# Side-chain replacements in an antibody Fv directed at SdhE

The target is FAD assembly factor SdhE from Alphaproteobacteria: MSETPENRLKRLRLRSWRRGMKEMDLILGRFADDRLGTLDPARLTTYDAMLEENDQELYRWVTGQAPVPDQYAPLMAEIAKHSGADRG

The starting design is an antibody Fv: VH: EVQLVQSGAEVKKPGESLKISCKGSGYDDELVSIGWVRQMPGKGLEWMGIIQLEDSDTRYSPSFQGQVTISADKSITTAYLQWSSLKASDTAMYYCARSDFSVISGGDLLWGQGTLVTVSS VL: DIVMTQTPLSSPVTLGQPASISCRSSQSLHVPIRDSALSWLQQRPGQPPRLLIYEASNRESGVPDRFSGSGAGTDFTLKISRVEAEDVGVYYCMQDLMEPYTFGGGTKVEIK

Backbone model:
């Protein structure tokens, strides 16, 4: 039985807000609240996969401290712009 | 008003099990997380781990992984800290603390009154 | 794990005089959204900890203005401009940059 679109968004929102770094909670959680519902299914699948990555790596990517893997680069750029994390 | 009320003091012997509780009131957001902090007699504070009440997602400090179980019952807004076999070195004050991961920074760390656990033969 | 080092361990202070407590982290606590992932807690004798200062310099609601926090990066300071009898207790810095969240060893403020 596949996950419904509504349950997928709920799960992704919860996963976005519960990270091992409070700063990542804020960055991903706010993005999920504001933008997650506007992503098409392919982009949601990429976002879902990205959430499985290590929080310290996600932090380095979103703040520009390390290069972003190609598969996540468009989404990470949107997330960084949304939070302002790429300016700091 | 949000409050965290912990279960009462416990006096136990080594080898016994124990489950202590932290009940919240005034919650209306499913993003509530409850953390546990140990304070050994005369010592400082140690973060033990955290649980998200909505789905019971639980994370432990490496120092406490496998030493305790953190669990929750979201229907009564309660988190638990549990030992299967107590040791004398578990004698400490245990605090629960609430973190609200909303956008508001102030007031996002609220502490329970503490539960004293004494383990002695 | 981020190590938090506090000095001094004990700060005996004459009533009405200032106290200053230092906290140093093993890595930068700078963050883009909150500026600093550093809090100060007060634990009065026989009481649970309470939040005094969050994000290095912001006083929590109900905290007197004689308490102030400053610093950035790895070096932070809590100051009490005029110590009162009710300020006796142990003060902790805490980082919430990444799990496991960690505390300084504490500074005992007492009236001499």
């Amino acid at each position: 039985m596949s996950e419904t679109p509504e349950n997928r968004l709920k799960r992704l929102r919860l996963r976005s807000w519960r990270r091992g770094m409070k700063e990542m909670d804020l960055i991903l959680g706010r993005f999920a609240d504001d933008r997650l519902g506007t992503l098409d299914p392919a982009r949601l699948t990429t976002y879902d996969a990205m959430l499985e990555e290590n929080d310290q790596e996600l932090y380095r990517w979103v703040t520009g401290q390390a290069p972003v893997p190609d598969q996540y680069a468009p989404l990470m750029a949107e997330i960084a712009k949304h939070s302002g994390a790429d300016r700091g | 008003e949000v409050q965290l009320v912990q279960s009462g003091a416990e006096v136990k012997k080594p080898g016994e099990s124990l489950k202590i509780s932290c009940k919240g009131s005034g919650y209306d957001d499913e993003l509530v997380s409850i953390g546990w902090v140990r304070q050994m007699p005369g010592k400082g504070l140690e973060w033990m781990g955290i649980i998200q009440l909505e789905d019971s997602d639980t994370r432990y400090s490496p120092s406490f992984q496998g030493q305790v179980t953190i669990s929750a019952d979201k229907s009564i807004t309660t988190a638990y800290l549990q030992w299967s076999s107590l040791k004398a070195s578990d004698t400490a004050m245990y605090y629960c603390a609430r973190s609200d991961f909303s956008v508001i920074s102030g007031g996002d760390l609220l502490w329970g009154q503490g539960t004293l656990v004494t383990v002695s033969s | 794990d981020i190590v938090m080092t506090q000095t001094p361990l004990s700060s005996p202070v004459t009533l009405g005089q200032p106290a200053s407590i230092s906290c140093r982290s093993s890595q930068s606590l700078h963050v883009p959204i909150r500026d600093s992932a550093l809090s100060w807690l007060q634990q009065r004798p026989g009481q649970p900890p309470r939040l005094l200062i969050y994000e290095a310099s912001n006083r929590e609601s109900g905290v007197p203005d004689r308490f102030s926090g400053s610093g950035a990066g790895t070096d932070f300071t809590l100051k009490i401009s005029r110590v009162e009898a009710e300020d006796v207790g142990v003060y902790y810095c805490m980082q919430d940059l990444m799990e496991p969240y960690t505390f300084g060893g504490g500074t005992k403020v007492e009236i001499k």

The site centres on the target loop carrying R18, G20 and M21, flanked by helical residues that include R13, W17, K22 and E23. At the start, the heavy chain faces mainly W17 and R18, while the light chain covers G20 to I27 and reaches Y59 and A85. Binder residues carry the prefix H: or L: for the heavy or light chain, target residues have none, and numbering is sequential along each chain. All structures and binding outcomes here are computational predictions, not measurements.

## 1. H:Q52Y + L:P32I

In the starting design, H:Q52 in CDR-H2 only grazes R18, and L:P32 in CDR-L1 rests against E23, Y59 and A85. Replacing them with tyrosine and isoleucine is predicted to strengthen binding, and both replacements are kept.

H:Y52 packs against R18, while L:I32 meets T63 and G88 and makes a backbone hydrogen bond to Y59. Elsewhere, H:E30 engages K10 and R18, although H:D57 and L:M98 lose some packing. Better coverage of R18 or a more adaptable CDR-L1 could be responsible, but neither replacement is isolated.

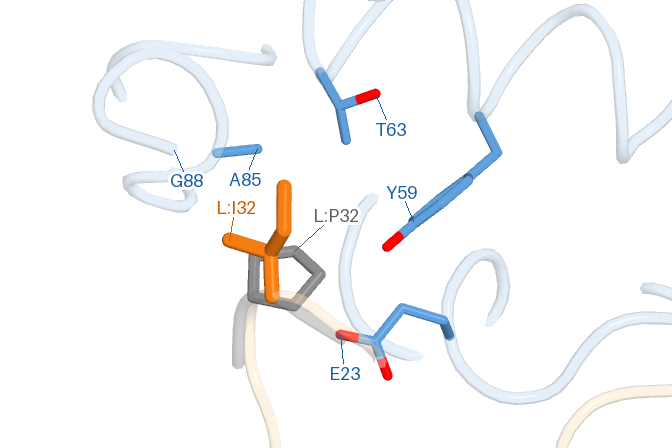
L:P32I with E23, Y59, T63, A85 and G88, showing the old side chain in gray, the new one in orange and target residues in blue. Here and below, any dashes link polar atoms that lie close in one sampled model; the text counts only contacts that most of the models share.

## 2. H:F101P

Proline replaces H:F101, a CDR-H3 residue whose ring lies against W17. The design ranks higher and becomes the best design so far.

H:P101 retains the W17 contact and reaches D25, and neighbouring H:S102 now meets W17 too. Proline restricts the backbone, so it may hold the loop in a shape that fits the tryptophan.

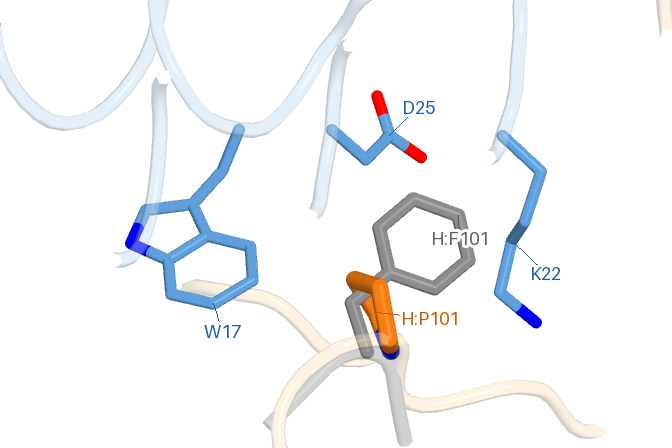
H:F101P with target residues W17, K22 and D25.

## 3. H:D108I

H:D108, also in CDR-H3, has no persistent contact with the target. With isoleucine here, predicted affinity decreases, so the aspartate stays.

H:I108 does not engage the target either. L:R34 is no longer close to the like-charged K22, which would hardly be a penalty, so the contacts leave the result unexplained. An effect on loop conformation is possible.

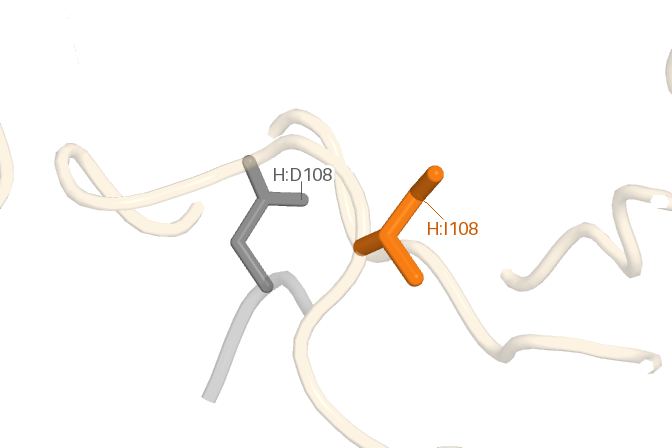
H:D108I with the old binder laid onto the new pose and no target residue near enough to draw.

## 4. H:R59Q

H:R59 in CDR-H2 forms hydrogen bonds to the target backbone at R18 and R19. Glutamine in its place is expected to reduce affinity and is not carried forward.

H:Q59 merely brushes R18, and new packing between H:I104 and L26 apparently does not compensate. Glutamine can donate hydrogen bonds, but it is probably too short to reach the backbone of this loop as arginine does.

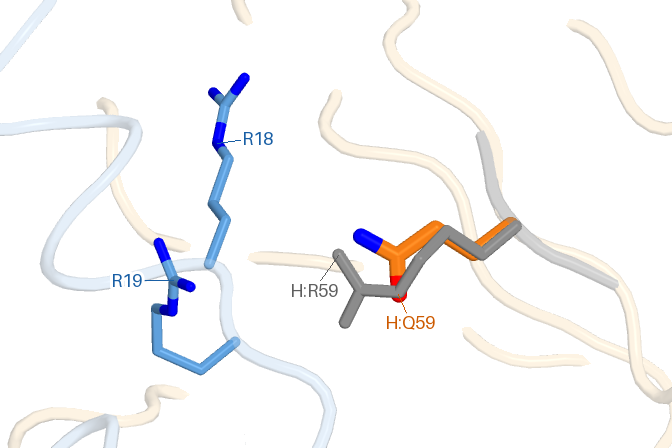
H:R59Q with target residues R18 and R19.

## 5. L:V31H

Histidine takes the place of L:V31, which sits against E23 from CDR-L1. This design ranks far lower than the best design so far and is set aside.

H-bonding potential brings L:H31 no new partner: it still packs against E23, while L:I33 loses contact with S83. These modest changes do not explain so large a drop, though a rigid, polar ring may be hard for the loop to accommodate.

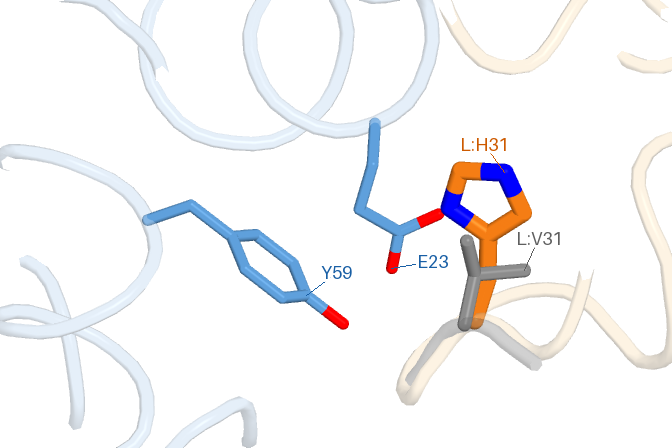
L:V31H with target residues E23 and Y59.

## 6. L:V31M

The same valine beside E23 now becomes methionine. The replacement is predicted to boost binding and is kept.

L:M31 lies along both K22 and E23, suggesting that a flexible, nonpolar chain fits their aliphatic stems better than short valine or rigid histidine. Wider adjustments may contribute: H:E54 gains a salt bridge to K10, H:L31 and H:R59 pack against R13 and R18 respectively, and L:R34 no longer sits close to K22. The hydrogen bond from H:R59 to R19 and the contact of L:I33 with S83 are lost.

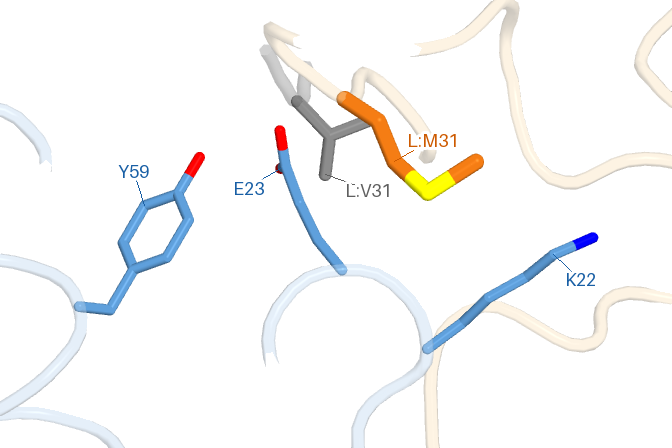
L:V31M with target residues K22, E23 and Y59.

## 7. H:Y52F + L:D96N

This pair removes the hydroxyl of H:Y52, which rests on R18, and the charge of L:D96 in CDR-L3, which packs against K22 and forms a salt bridge with it. Predicted affinity is about the same, and neither replacement is adopted.

H:F52 maintains the R18 packing, so the hydroxyl appears dispensable. L:N96 makes only marginal contact with K22. Losing this salt bridge seems tolerable here, although opposing effects of the two replacements cannot be excluded.

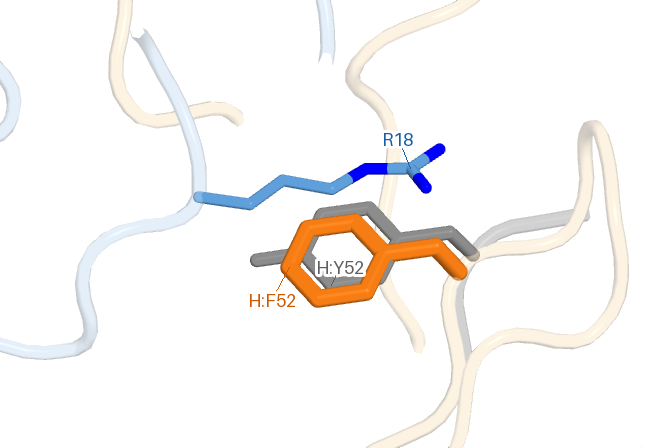
H:Y52F with target residue R18.

## 8. L:D96T

L:D96, still paired with K22, is now replaced on its own by threonine. This is predicted to weaken binding, and the aspartate is retained.

L:T96 scarcely reaches K22, and the salt bridge between that lysine and L:E55 in CDR-L2 also disappears. That further loss does not occur in the asparagine design, so the cost may come from a broader disruption of the acidic surroundings of K22.

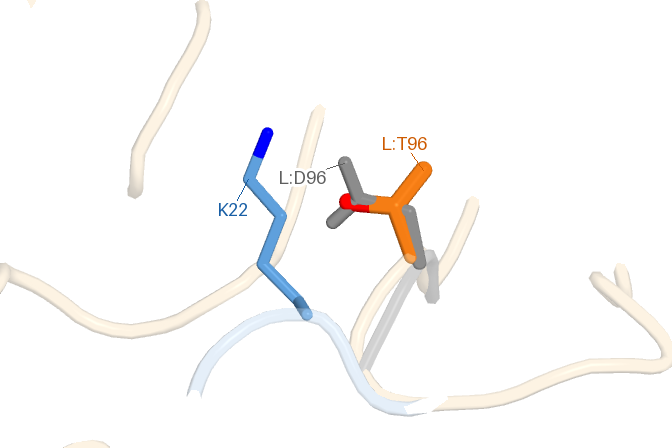
L:D96T with target residue K22.

## 9. H:I104Q

H:I104 in CDR-H3 leans against R30 in the best design so far. A glutamine version ranks about equally and is not taken up.

H:Q104 has no lasting target contact, and H:R59 stops packing against R18. The contact between isoleucine and R30 therefore seems to contribute little.

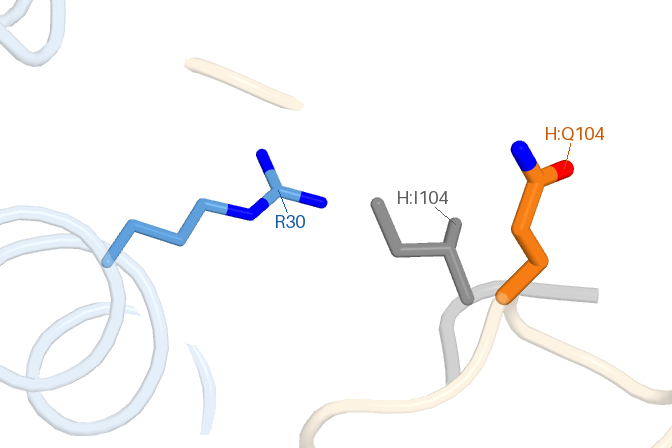
H:I104Q with target residue R30.

## 10. H:P101W

Tryptophan replaces H:P101, returning an aromatic ring to the position that touches W17. Predicted binding is essentially unchanged, so proline remains.

H:W101 contacts both W17 and K22, but packing is lost between H:S102 and W17, H:L31 and R13, and H:R59 and R18. The larger ring may gain contact at its neighbours' expense. Taken with the phenylalanine result, this suggests that size alone does not decide the fit.

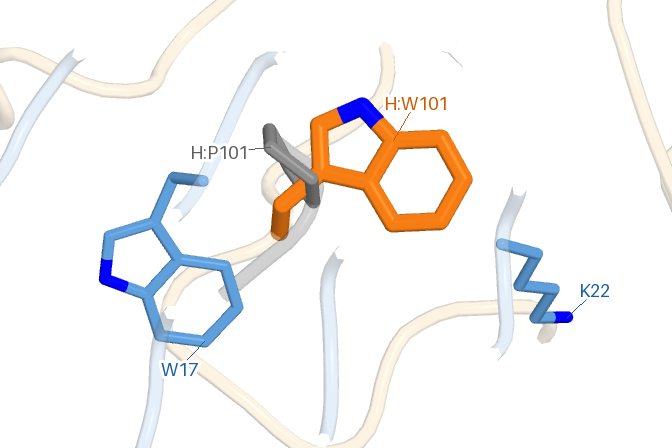
H:P101W with target residues W17 and K22.

## 11. H:E30D + L:L97Y

H:E30 in CDR-H1 packs against K10, forms salt bridges with K10 and R13, and makes a backbone hydrogen bond to R18. L:L97 in CDR-L3 bonds backbone to backbone with K22. Introducing aspartate and tyrosine, respectively, is expected to enhance affinity, and both are carried forward.

The shorter H:D30 gives up K10 but holds R13 and R18. L:Y97 preserves the backbone bond and adds packing against M21, while H:R59 loses its packing on R18. Aromatic rings often pair well with methionine, which offers a plausible explanation, but the two replacements cannot be credited separately.

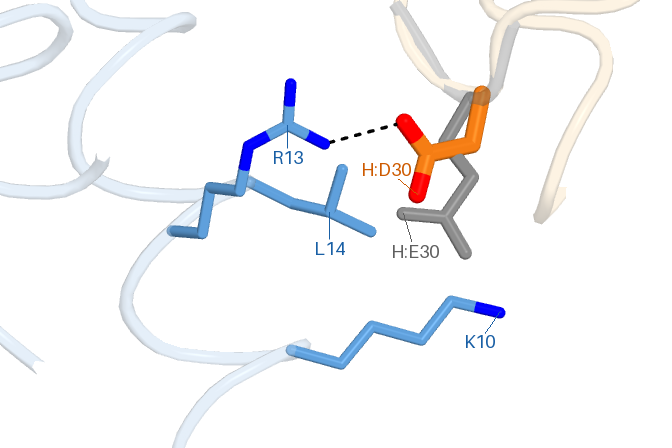
H:E30D with target residues K10, R13 and L14.

## 12. L:D96S

Serine replaces L:D96, the CDR-L3 salt-bridge partner of K22. The change is predicted to diminish binding and is discarded.

Like threonine, L:S96 hardly meets K22, and the L:E55 salt bridge is again lost. H:D30 also lets go of R13 and R18. Because serine is unbranched, the branching of threonine is unlikely to be the common cause. Aspartate, and perhaps the similarly shaped asparagine, may instead help keep K22 within reach of L:E55.

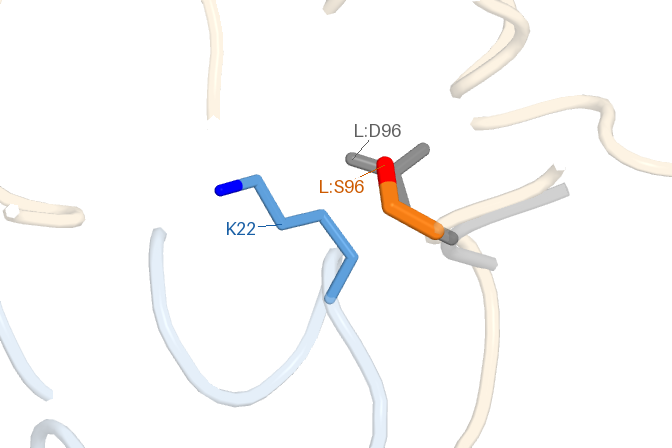
L:D96S with target residue K22.

## 13. L:E60A

L:E60 in CDR-L2 makes no sustained contact with SdhE. Trimming it to alanine leaves predicted affinity much as it was, and the glutamate stays.

L:A60 likewise has no target partner, and the other contacts are unaltered. This charge probably lies too far from the interface to matter.

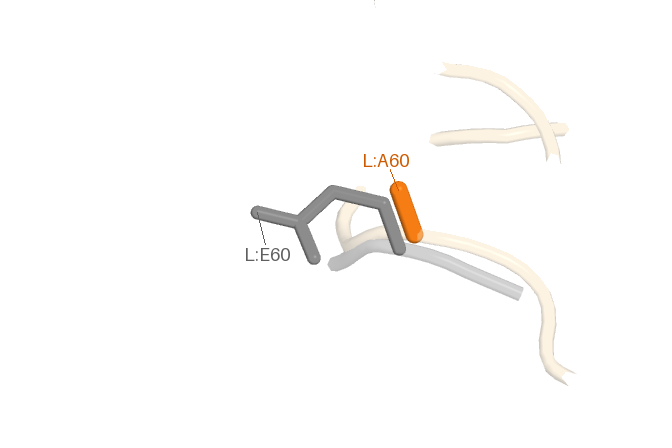
L:E60A, with no target residue close enough to draw.

## 14. H:Y52K

Lysine replaces H:Y52, whose ring lies against R18. The design ranks roughly level with the best design so far, which keeps its tyrosine.

H:K52 still packs against R18 despite their like charges. R18 loses its bonds with H:D30 and H:D57, and H:E54 no longer packs against K10, but H:R59 regains the R19 backbone and H:P101 meets D25. These shifts may cancel, with the aliphatic stem of lysine standing in for the ring.

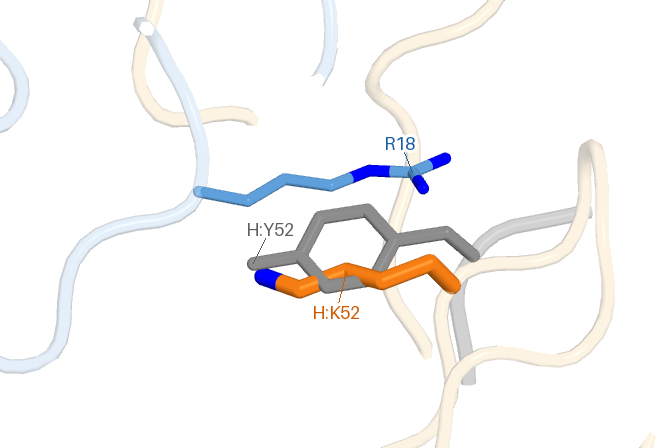
H:Y52K with target residue R18.

## 15. H:V103K + H:S105A

Neither H:V103 nor H:S105 in CDR-H3 touches the target consistently. Changing them to lysine and alanine has little effect on predicted binding, and the pair is not kept.

The new side chains also find no stable partner. This part of the loop seems tolerant, even of an added charge.

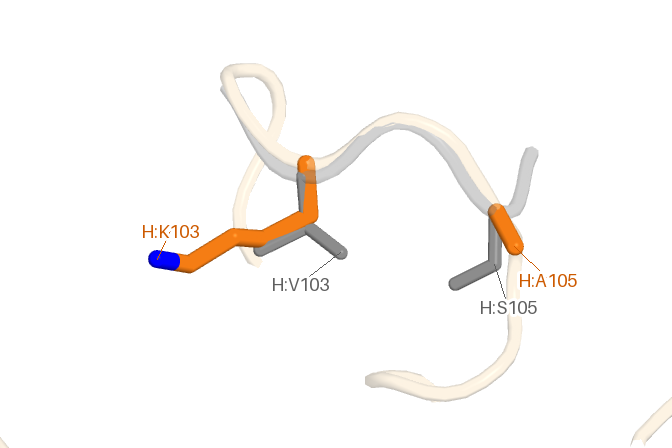
H:V103K + H:S105A, with no target residue near enough to be shown.

## 16. H:D57E + H:S105A

H:D57 in CDR-H2, which forms a salt bridge with R18, is lengthened to glutamate, and the non-contacting H:S105 again becomes alanine. Expected affinity holds steady, and neither replacement is adopted.

H:E57 preserves the salt bridge, and H:A105 stays out of contact. H:R59 gains packing against R18 as H:D30 loses its backbone bond to that residue. Either acid appears able to reach the flexible arginine.

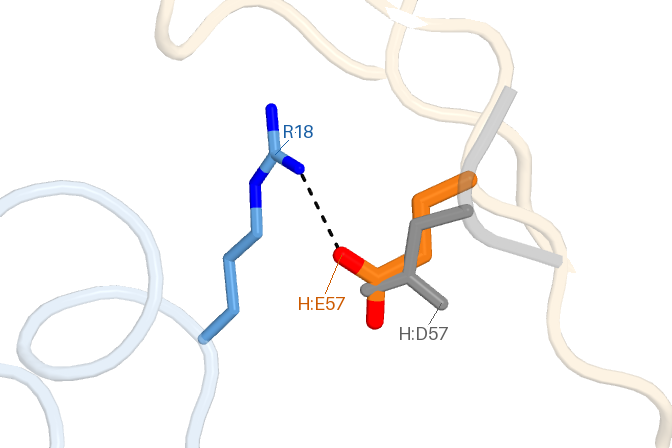
H:D57E with target residue R18.

## The final design and what the target favors

The best design overall is design 11: VH: EVQLVQSGAEVKKPGESLKISCKGSGYDDDLVSIGWVRQMPGKGLEWMGIIYLEDSDTRYSPSFQGQVTISADKSITTAYLQWSSLKASDTAMYYCARSDPSVISGGDLLWGQGTLVTVSS VL: DIVMTQTPLSSPVTLGQPASISCRSSQSLHMIIRDSALSWLQQRPGQPPRLLIYEASNRESGVPDRFSGSGAGTDFTLKISRVEAEDVGVYYCMQDYMEPYTFGGGTKVEIK

It carries H:E30D + H:Q52Y + H:F101P + L:V31M + L:P32I + L:L97Y. It ranks far higher than the starting design, and its interface is predicted with confidence.

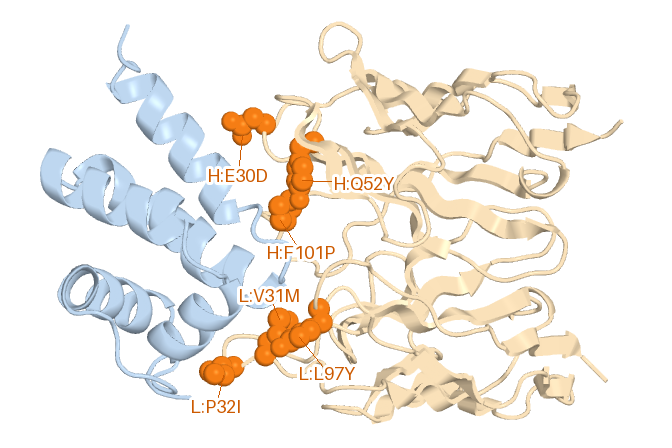
The final complex, with the target in pale blue, the binder in pale orange and side chains that differ from the start as orange spheres.

On the heavy chain, the predictions favor acidic side chains facing the target's basic patch: H:D30 at R13, H:E54 at K10, and H:D55 and H:D57 at R18. They also favor the long hydrogen-bond donor H:R59 at the R18 backbone. H:52 suits a side chain that can pack along R18, and it need not be aromatic. W17 is covered by H:L31, H:P101 and H:S102, with proline ranking above phenylalanine and level with tryptophan at H:101.

On the light chain, the favored arrangement places K22 between L:E55 and L:D96, with flexible, nonpolar L:M31 along K22 and E23. L:I32 and L:I33 add hydrophobic packing, L:Y97 and L:M98 cover M21, and the CDR-L3 backbone bonds to G20 and K22. The support for L:I32, L:Y97 and H:D30 comes only from paired replacements.

The predictions argue most strongly against histidine at L:31, and also against serine or threonine at L:96, glutamine at H:59 and isoleucine at H:108, even though the last makes no direct contact. They show little preference among the residues tried at H:103 to H:105 or at L:60.